Scientist: The feature that stands out on this target is a glycine in a helix, a spot with no side chain where three binder residues converge. The target is serine/threonine-protein phosphatase 5 from a flowering plant.
Target sequence: MGDSSNSNVQKAEELKLRANDAFKANKFSQAVELYDQAIDLNGSNAVYWANRAFAHTKLEEYGSAVQDATKAIEIDPKYSKGYYRRGAAYLAMGKFKEALKDFQQVSGL
The starting binder is a nanobody, numbered straight along its chain.
Starting binder sequence: QVQLVESGGGLVQVGGSLRLSCVVSGSISSLNLMGWYRQAPGKRREMVADIFSDGSAFYAGSVKGRFTISRDNAKKTSYLQMNNVKPEDTGVYYCRLHPRSSYWGQGTQVTVSS

Computed backbone of the complex, before any changes:
């Protein structure tokens, strides 16, 4: 029997895969709830936060998307998708200066 | 346990005003994004307004210029001032606390009548 931290990491990955399937089926509210469960089990994975940010963007919940993408960047400042997700949400909000700064981080400018 | 309680809903005439409030109770790790969403019969729930802990706000296009979100961080409360209401504003209004998608209030009915 593995330790509980390894089991939680594996369960979190399974939840992320189910969330991805829900996302592909355009069930964005379901995707958010599954990513939320993955984050509860493994909150230090930037991918889960960035994926939830994208699902929030699809629901036009741009404030939530900005906050989740910011958390992804805090976890991994070199994770370019975190900046891309935040930039996309800022752009949709009409916050063009903020979006430009984030997109420049993606390109390494 | 985190609980969100909306209040202030009711009947309002077209062109009128109504103020909703949402009080967050219970223990949370930090002040979060607070939001207001609404659901009309037969439609999915949609964002109306978000407000960050620093007071900056973001609105759906359909309510911009008519609704104002505000918050009192000390009271863990958000407010939605609804002005110049229209029939399409009718619905159940929910407050939401991010980062968890499960932190919703039970809703308060707003009905706009002519």
What meets that glycine?

Colleague: It is Gly63. The binder's Leu33 (CDR1) and Phe52 (CDR2) rest against it, and Asp50 (CDR2) hydrogen-bonds to its backbone. CDR3 covers the neighboring helical surface with Arg96, His98 and Arg100. All of this is modelled: shifts in binding are judged by how a structure prediction model rates the interface, and nothing is measured at the bench. I call the best design so far the template, and each mutant is compared with it.

Scientist: Start with H98D in CDR3. His98 sits against the target's His56, Ser64 and Gln67 and hydrogen-bonds to its Asp68. What does an acid do there?

Colleague: Computed binding goes down, so the template stays. The mutant has no reliable pose, so its new contacts are unknown. A likely reason is charge: an aspartate here would face the target's Asp68, like against like.

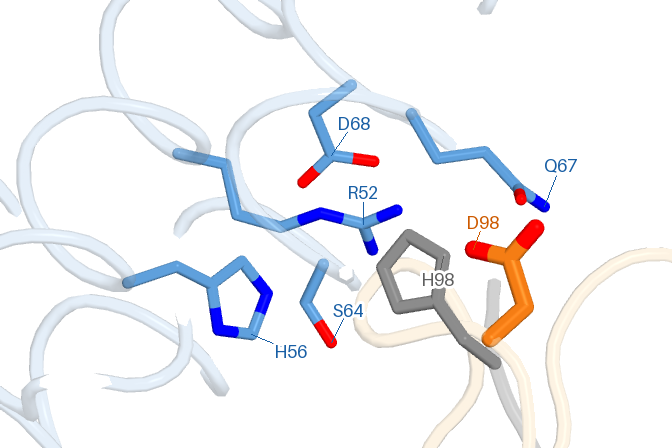
H98D, with the old side chain in gray, the new one in orange and target residues Arg52, His56, Ser64, Gln67 and Asp68 in blue; the mutant is laid onto the earlier design's pose. In every panel, a dashed line is a polar contact in that particular model; the text counts only contacts that most of the models share.

Scientist: Next is L33I in CDR1. Leu33 lies against the target's Gly63 and Gln67, and isoleucine is just as greasy.

Colleague: Computed binding goes down here too, and the template is unchanged. The model doesn't settle on a placement for Ile33. Since greasiness is nearly the same, shape probably matters: isoleucine branches closer to the backbone.

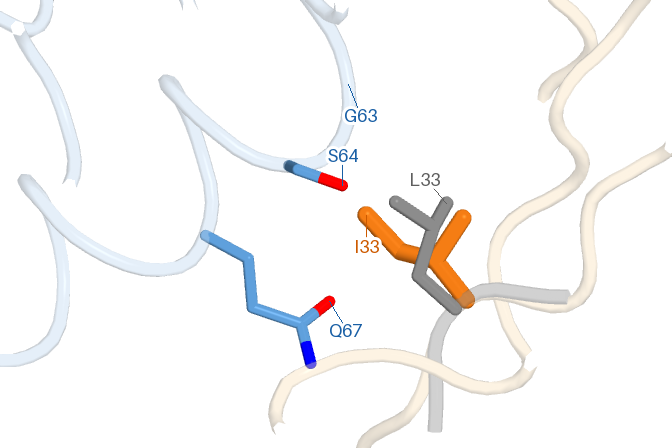
L33I beside target residues Gly63, Ser64 and Gln67, with the mutant laid onto the earlier design's pose.

Scientist: What about P99H, also in CDR3? Pro99 only grazes the target's Arg52.

Colleague: Computed binding goes up by a large margin, and P99H joins the template. His99 now makes a hydrogen bond to Arg52 through its own backbone, not its side chain. Proline's ring restricts the backbone, so removing it may be what allows that bond.

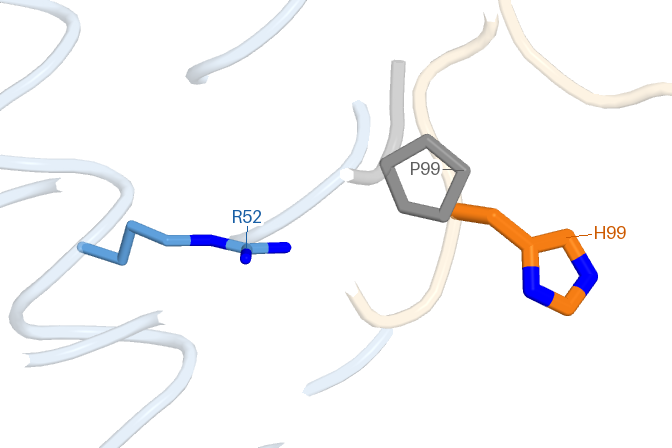
P99H beside target residue Arg52.

Scientist: On that new template, take F58R in CDR2. Phe58 leans on the target's Tyr62 and Met93.

Colleague: Down goes computed binding, and steeply. The template keeps Phe58. Arg58 has no trustworthy position in the model, but a charged side chain is probably a poor substitute for a greasy one beside Met93.

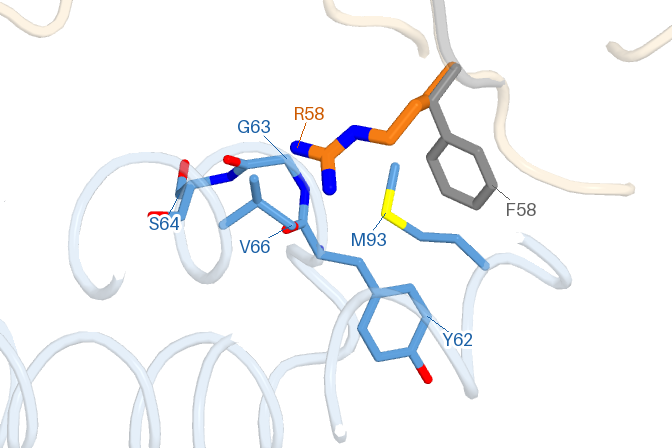
F58R near target residues Tyr62, Gly63, Ser64, Val66 and Met93, with the mutant laid onto the earlier design's pose.

Scientist: Back to position 98 with H98N. In the template, His98 still covers His56, Ser64 and Gln67, and both touches and hydrogen-bonds to Asp68. Asparagine is polar but uncharged.

Colleague: Computed binding goes down sharply, so His98 remains. Asn98 hydrogen-bonds to Ser64, and its backbone does so to Gln67, but the contacts with His56 and Asp68 are gone. Elsewhere, Phe52 lets go of Met93. Asparagine is probably too small to cover what histidine's ring covers.

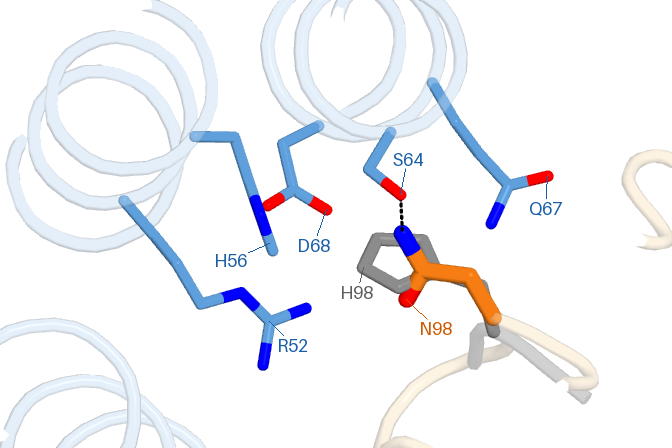
H98N beside target residues Arg52, His56, Ser64, Gln67 and Asp68.

Scientist: Now F52G in CDR2. Phe52 presses on the target's Gly63, Val66 and Met93, and this substitution removes the whole side chain.

Colleague: Computed binding goes down a long way, and the template holds. Gly52 has no lasting contact with the target. Asp50 moves onto Gly63, while Phe58 loses Tyr62 and His98 loses Gln67. The simplest inference is the loss of a large greasy surface.

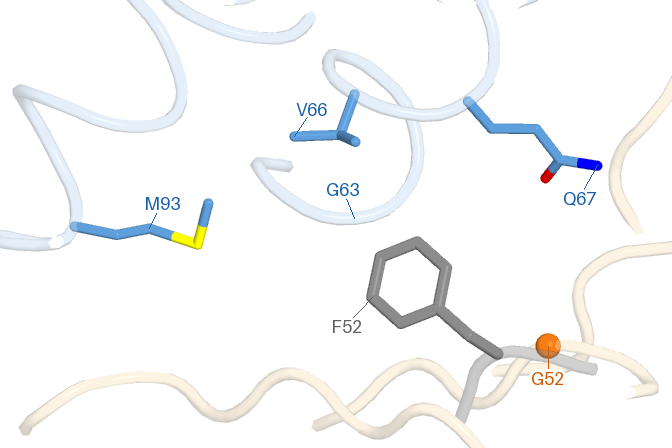
F52G near target residues Gly63, Val66, Gln67 and Met93.

Scientist: F52Y keeps the ring and adds a hydroxyl. The contacts at stake are the same: Gly63, Val66 and Met93.

Colleague: Even so, computed binding goes down heavily, and Phe52 stays. No dependable pose comes out, so the contacts can't explain it. The added hydroxyl may be unwelcome on a mostly greasy patch.

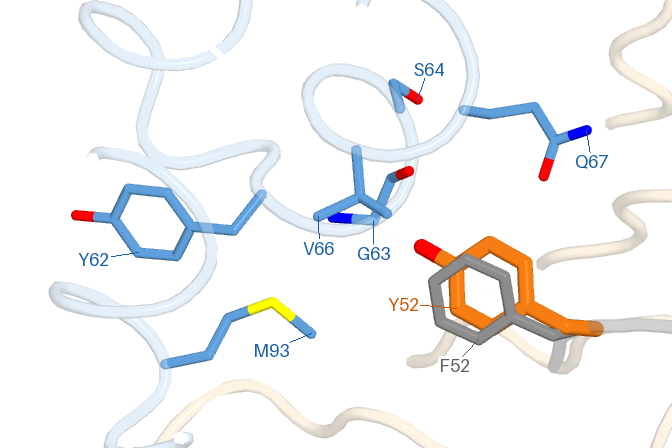
F52Y near target residues Tyr62, Gly63, Ser64, Val66, Gln67 and Met93, with the mutant laid onto the earlier design's pose.

Scientist: And L33G? Leu33 now rests on Gly63 and Ser64.

Colleague: Computed binding goes down strongly, and the template stands. The model can't place this mutant with any assurance. Glycine has no side chain to fill leucine's space, which probably accounts for much of the loss.

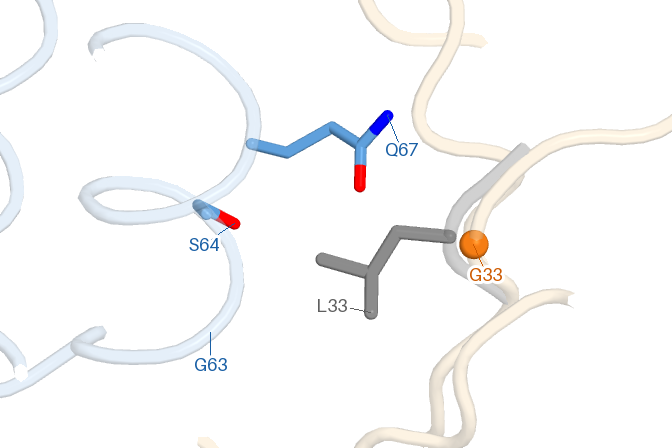
L33G beside target residues Gly63, Ser64 and Gln67, with the mutant laid onto the earlier design's pose.

Scientist: H98S puts a still smaller polar residue where His98 meets His56, Ser64, Gln67 and Asp68.

Colleague: Again computed binding goes down by a lot, and histidine is kept. Ser98 retains only a backbone hydrogen bond to Gln67. Leu33 gains one to Gln67 as well, but Phe52 loses Met93 and His99 loses its bond to Arg52. As with asparagine, the side chain is probably too short to replace histidine's contacts.

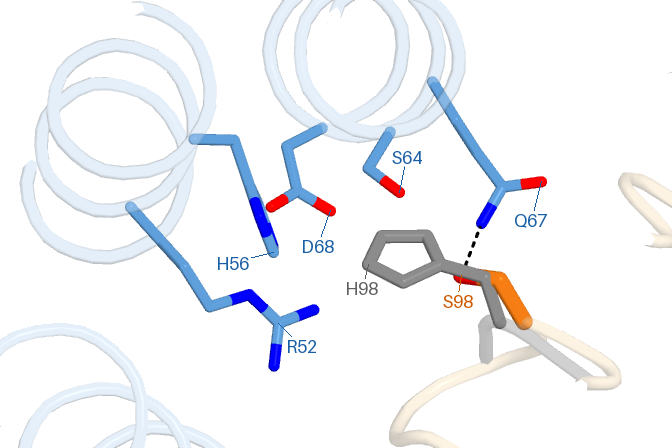
H98S beside target residues Arg52, His56, Ser64, Gln67 and Asp68.

Scientist: Does the histidine at 99 matter in itself? H99S replaces it, and its one contact is the backbone hydrogen bond to Arg52.

Colleague: Computed binding holds about level, so the template keeps His99. Ser99 makes the same backbone bond to Arg52. That suggests the imidazole ring contributes little.

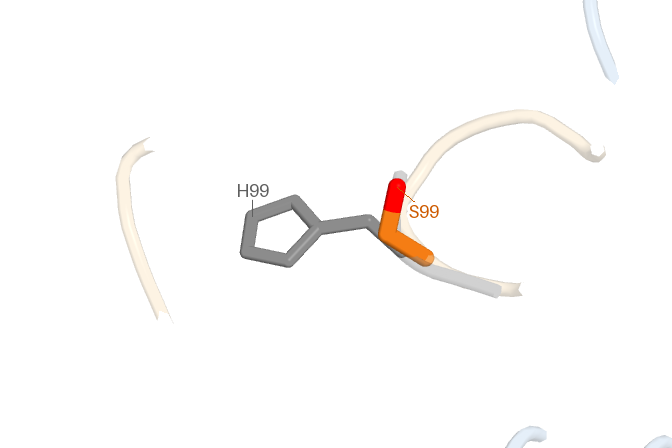
H99S, with no target residue close enough to be drawn.

Scientist: L33F goes the other way in size, with a bulky aromatic where Leu33 touches Gly63 and Ser64.

Colleague: Computed binding goes down severely, and Leu33 stays. The pose is too uncertain to read contacts from. Phenylalanine is greasy enough, so its bulk is the likelier problem.

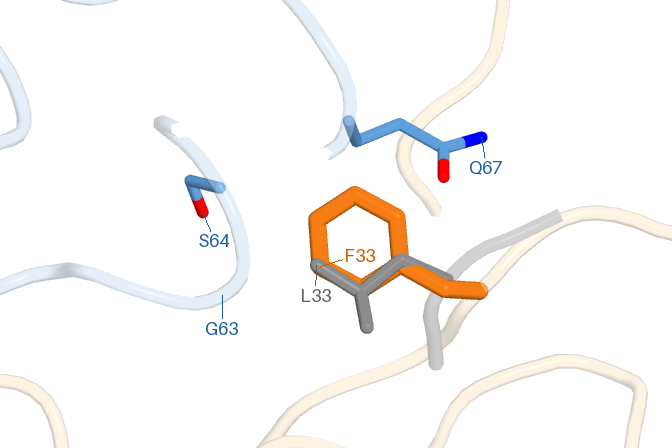
L33F beside target residues Gly63, Ser64 and Gln67.

Scientist: Then D50G in CDR2. In the current template Asp50 makes only light contact with Gly63 and Ser64, though the starting model has it hydrogen-bonded to Gly63's backbone.

Colleague: Computed binding goes down dramatically, and Asp50 is retained. Nothing firm can be said about where Gly50 sits. Glycine can't offer the acid's side-chain hydrogen bond, but such light contacts don't explain so large a drop.

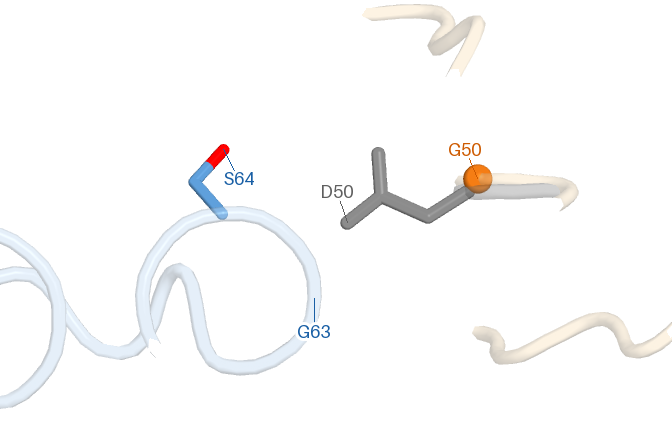
D50G beside target residues Gly63 and Ser64, with the mutant laid onto the earlier design's pose.

Scientist: F52T puts a small, partly polar side chain where Phe52 covers Gly63, Val66 and Met93.

Colleague: Computed binding goes down, though less than with glycine or tyrosine, and the template is unchanged. Thr52 holds no lasting contact. Asp50 and Phe58 shift onto Gly63, Leu33 gains a backbone hydrogen bond to Gln67, and Phe58 leaves Tyr62. Threonine is probably too small to cover phenylalanine's patch. Why tyrosine fares worse still is not clear from the contacts.

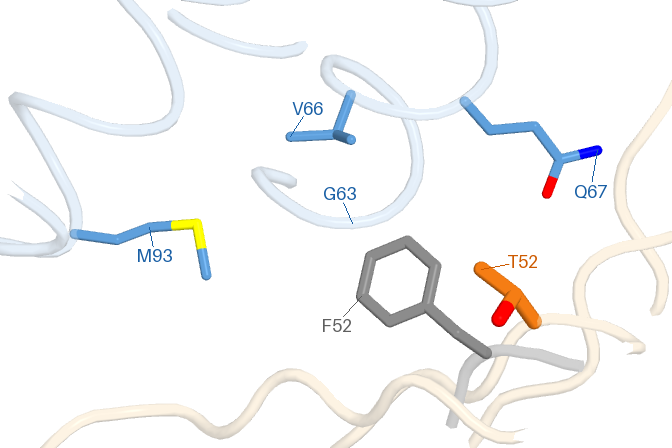
F52T near target residues Gly63, Val66, Gln67 and Met93.

Scientist: L31D is in CDR1, where Leu31 has no lasting contact with the target. The target's acidic Glu74 is in the area.

Colleague: Computed binding goes up, and L31D enters the template. Yet Asp31 ends up near Glu74, two negative charges close together, which should not help. Asp50 gains contact with Gly63, and Phe52 trades Met93 for Gln67. The contacts don't really explain the gain.

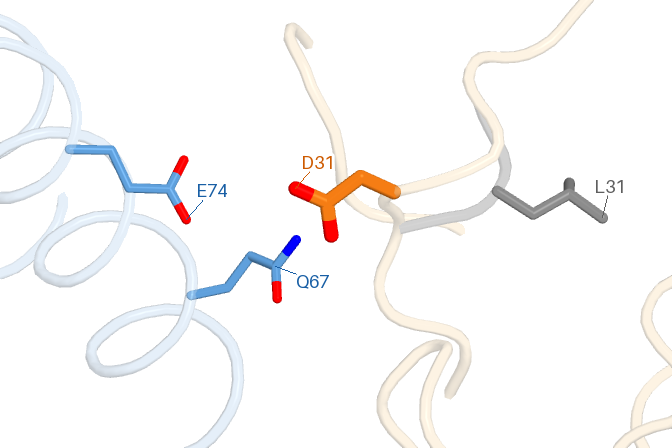
L31D near target residues Gln67 and Glu74, with the old binder laid onto the new pose.

Scientist: On this template, F58L trims the aromatic ring at 58. Phe58 now touches the target's Met93 and Lys95.

Colleague: Computed binding goes up again, and Leu58 becomes part of the template. It stays against Lys95, while the binder's framework Met47 takes over the contact with Met93. The smaller leucine may leave room for that methionine.

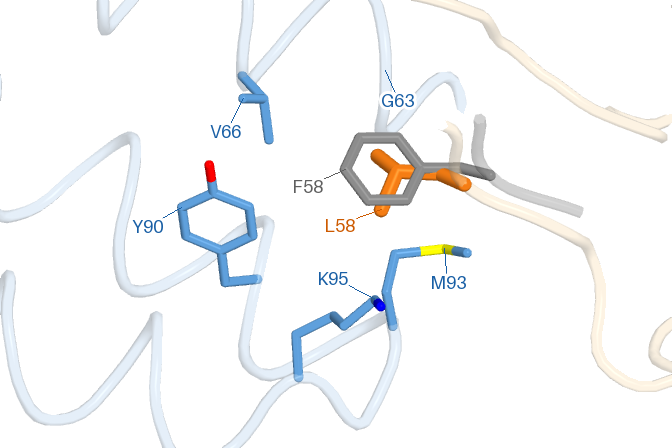
F58L near target residues Gly63, Val66, Tyr90, Met93 and Lys95.

Scientist: And L33D, an acid where Leu33 lies against Gly63, Ser64 and Gln67?

Colleague: Computed binding goes down drastically, and the template keeps Leu33. The model gives no firm position for Asp33. Burying a charge where a greasy side chain sits is probably costly.

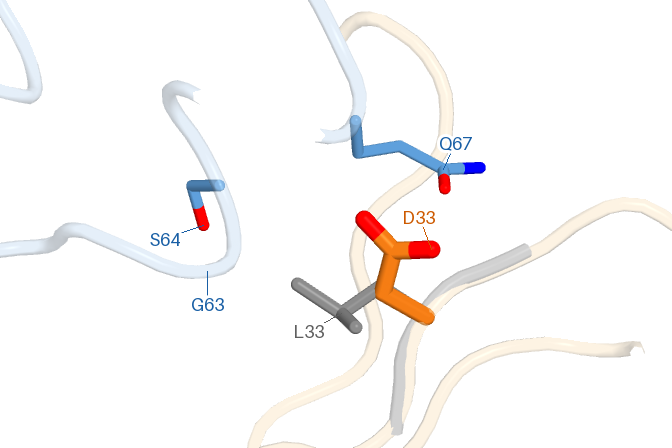
L33D beside target residues Gly63, Ser64 and Gln67, with the mutant laid onto the earlier design's pose.

Scientist: So where does the template end up?

Colleague: It is the start plus P99H + L31D + F58L, and its computed binding is far above the starting design's.
Final binder sequence: QVQLVESGGGLVQVGGSLRLSCVVSGSISSDNLMGWYRQAPGKRREMVADIFSDGSALYAGSVKGRFTISRDNAKKTSYLQMNNVKPEDTGVYYCRLHHRSSYWGQGTQVTVSS

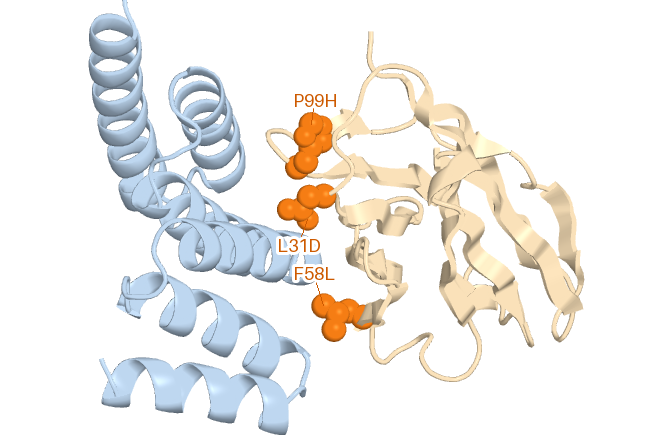
The whole final complex, with the target in pale blue, the binder in pale orange and the side chains that differ from the start as orange spheres.

Scientist: What does this target want from a binder, then?

Colleague: The predictions favor a greasy center around Gly63 with polar contacts beside it. Position 33 wants leucine: isoleucine, glycine, phenylalanine and aspartate all lower computed binding. Position 52 wants phenylalanine, since glycine, threonine and even tyrosine do worse. Position 58 also wants a greasy side chain, with leucine ahead of phenylalanine and arginine a poor choice.

Scientist: And the polar side?

Colleague: Keep histidine at 98, where it reaches His56, Ser64, Gln67 and Asp68; aspartate, asparagine and serine all fall short. Keep aspartate at 50 rather than glycine, though the reason is less certain. At 99, avoid proline: histidine and serine do equally well, apparently because the backbone makes the bond to Arg52. Aspartate beats leucine at 31, but treat that as an observation, not a rule. Arg96, which pairs with Glu61 and Ser64 in the final model, and Arg100, which bonds to Ile39's backbone and Arg52, look useful but are never varied here, so their worth is still a guess.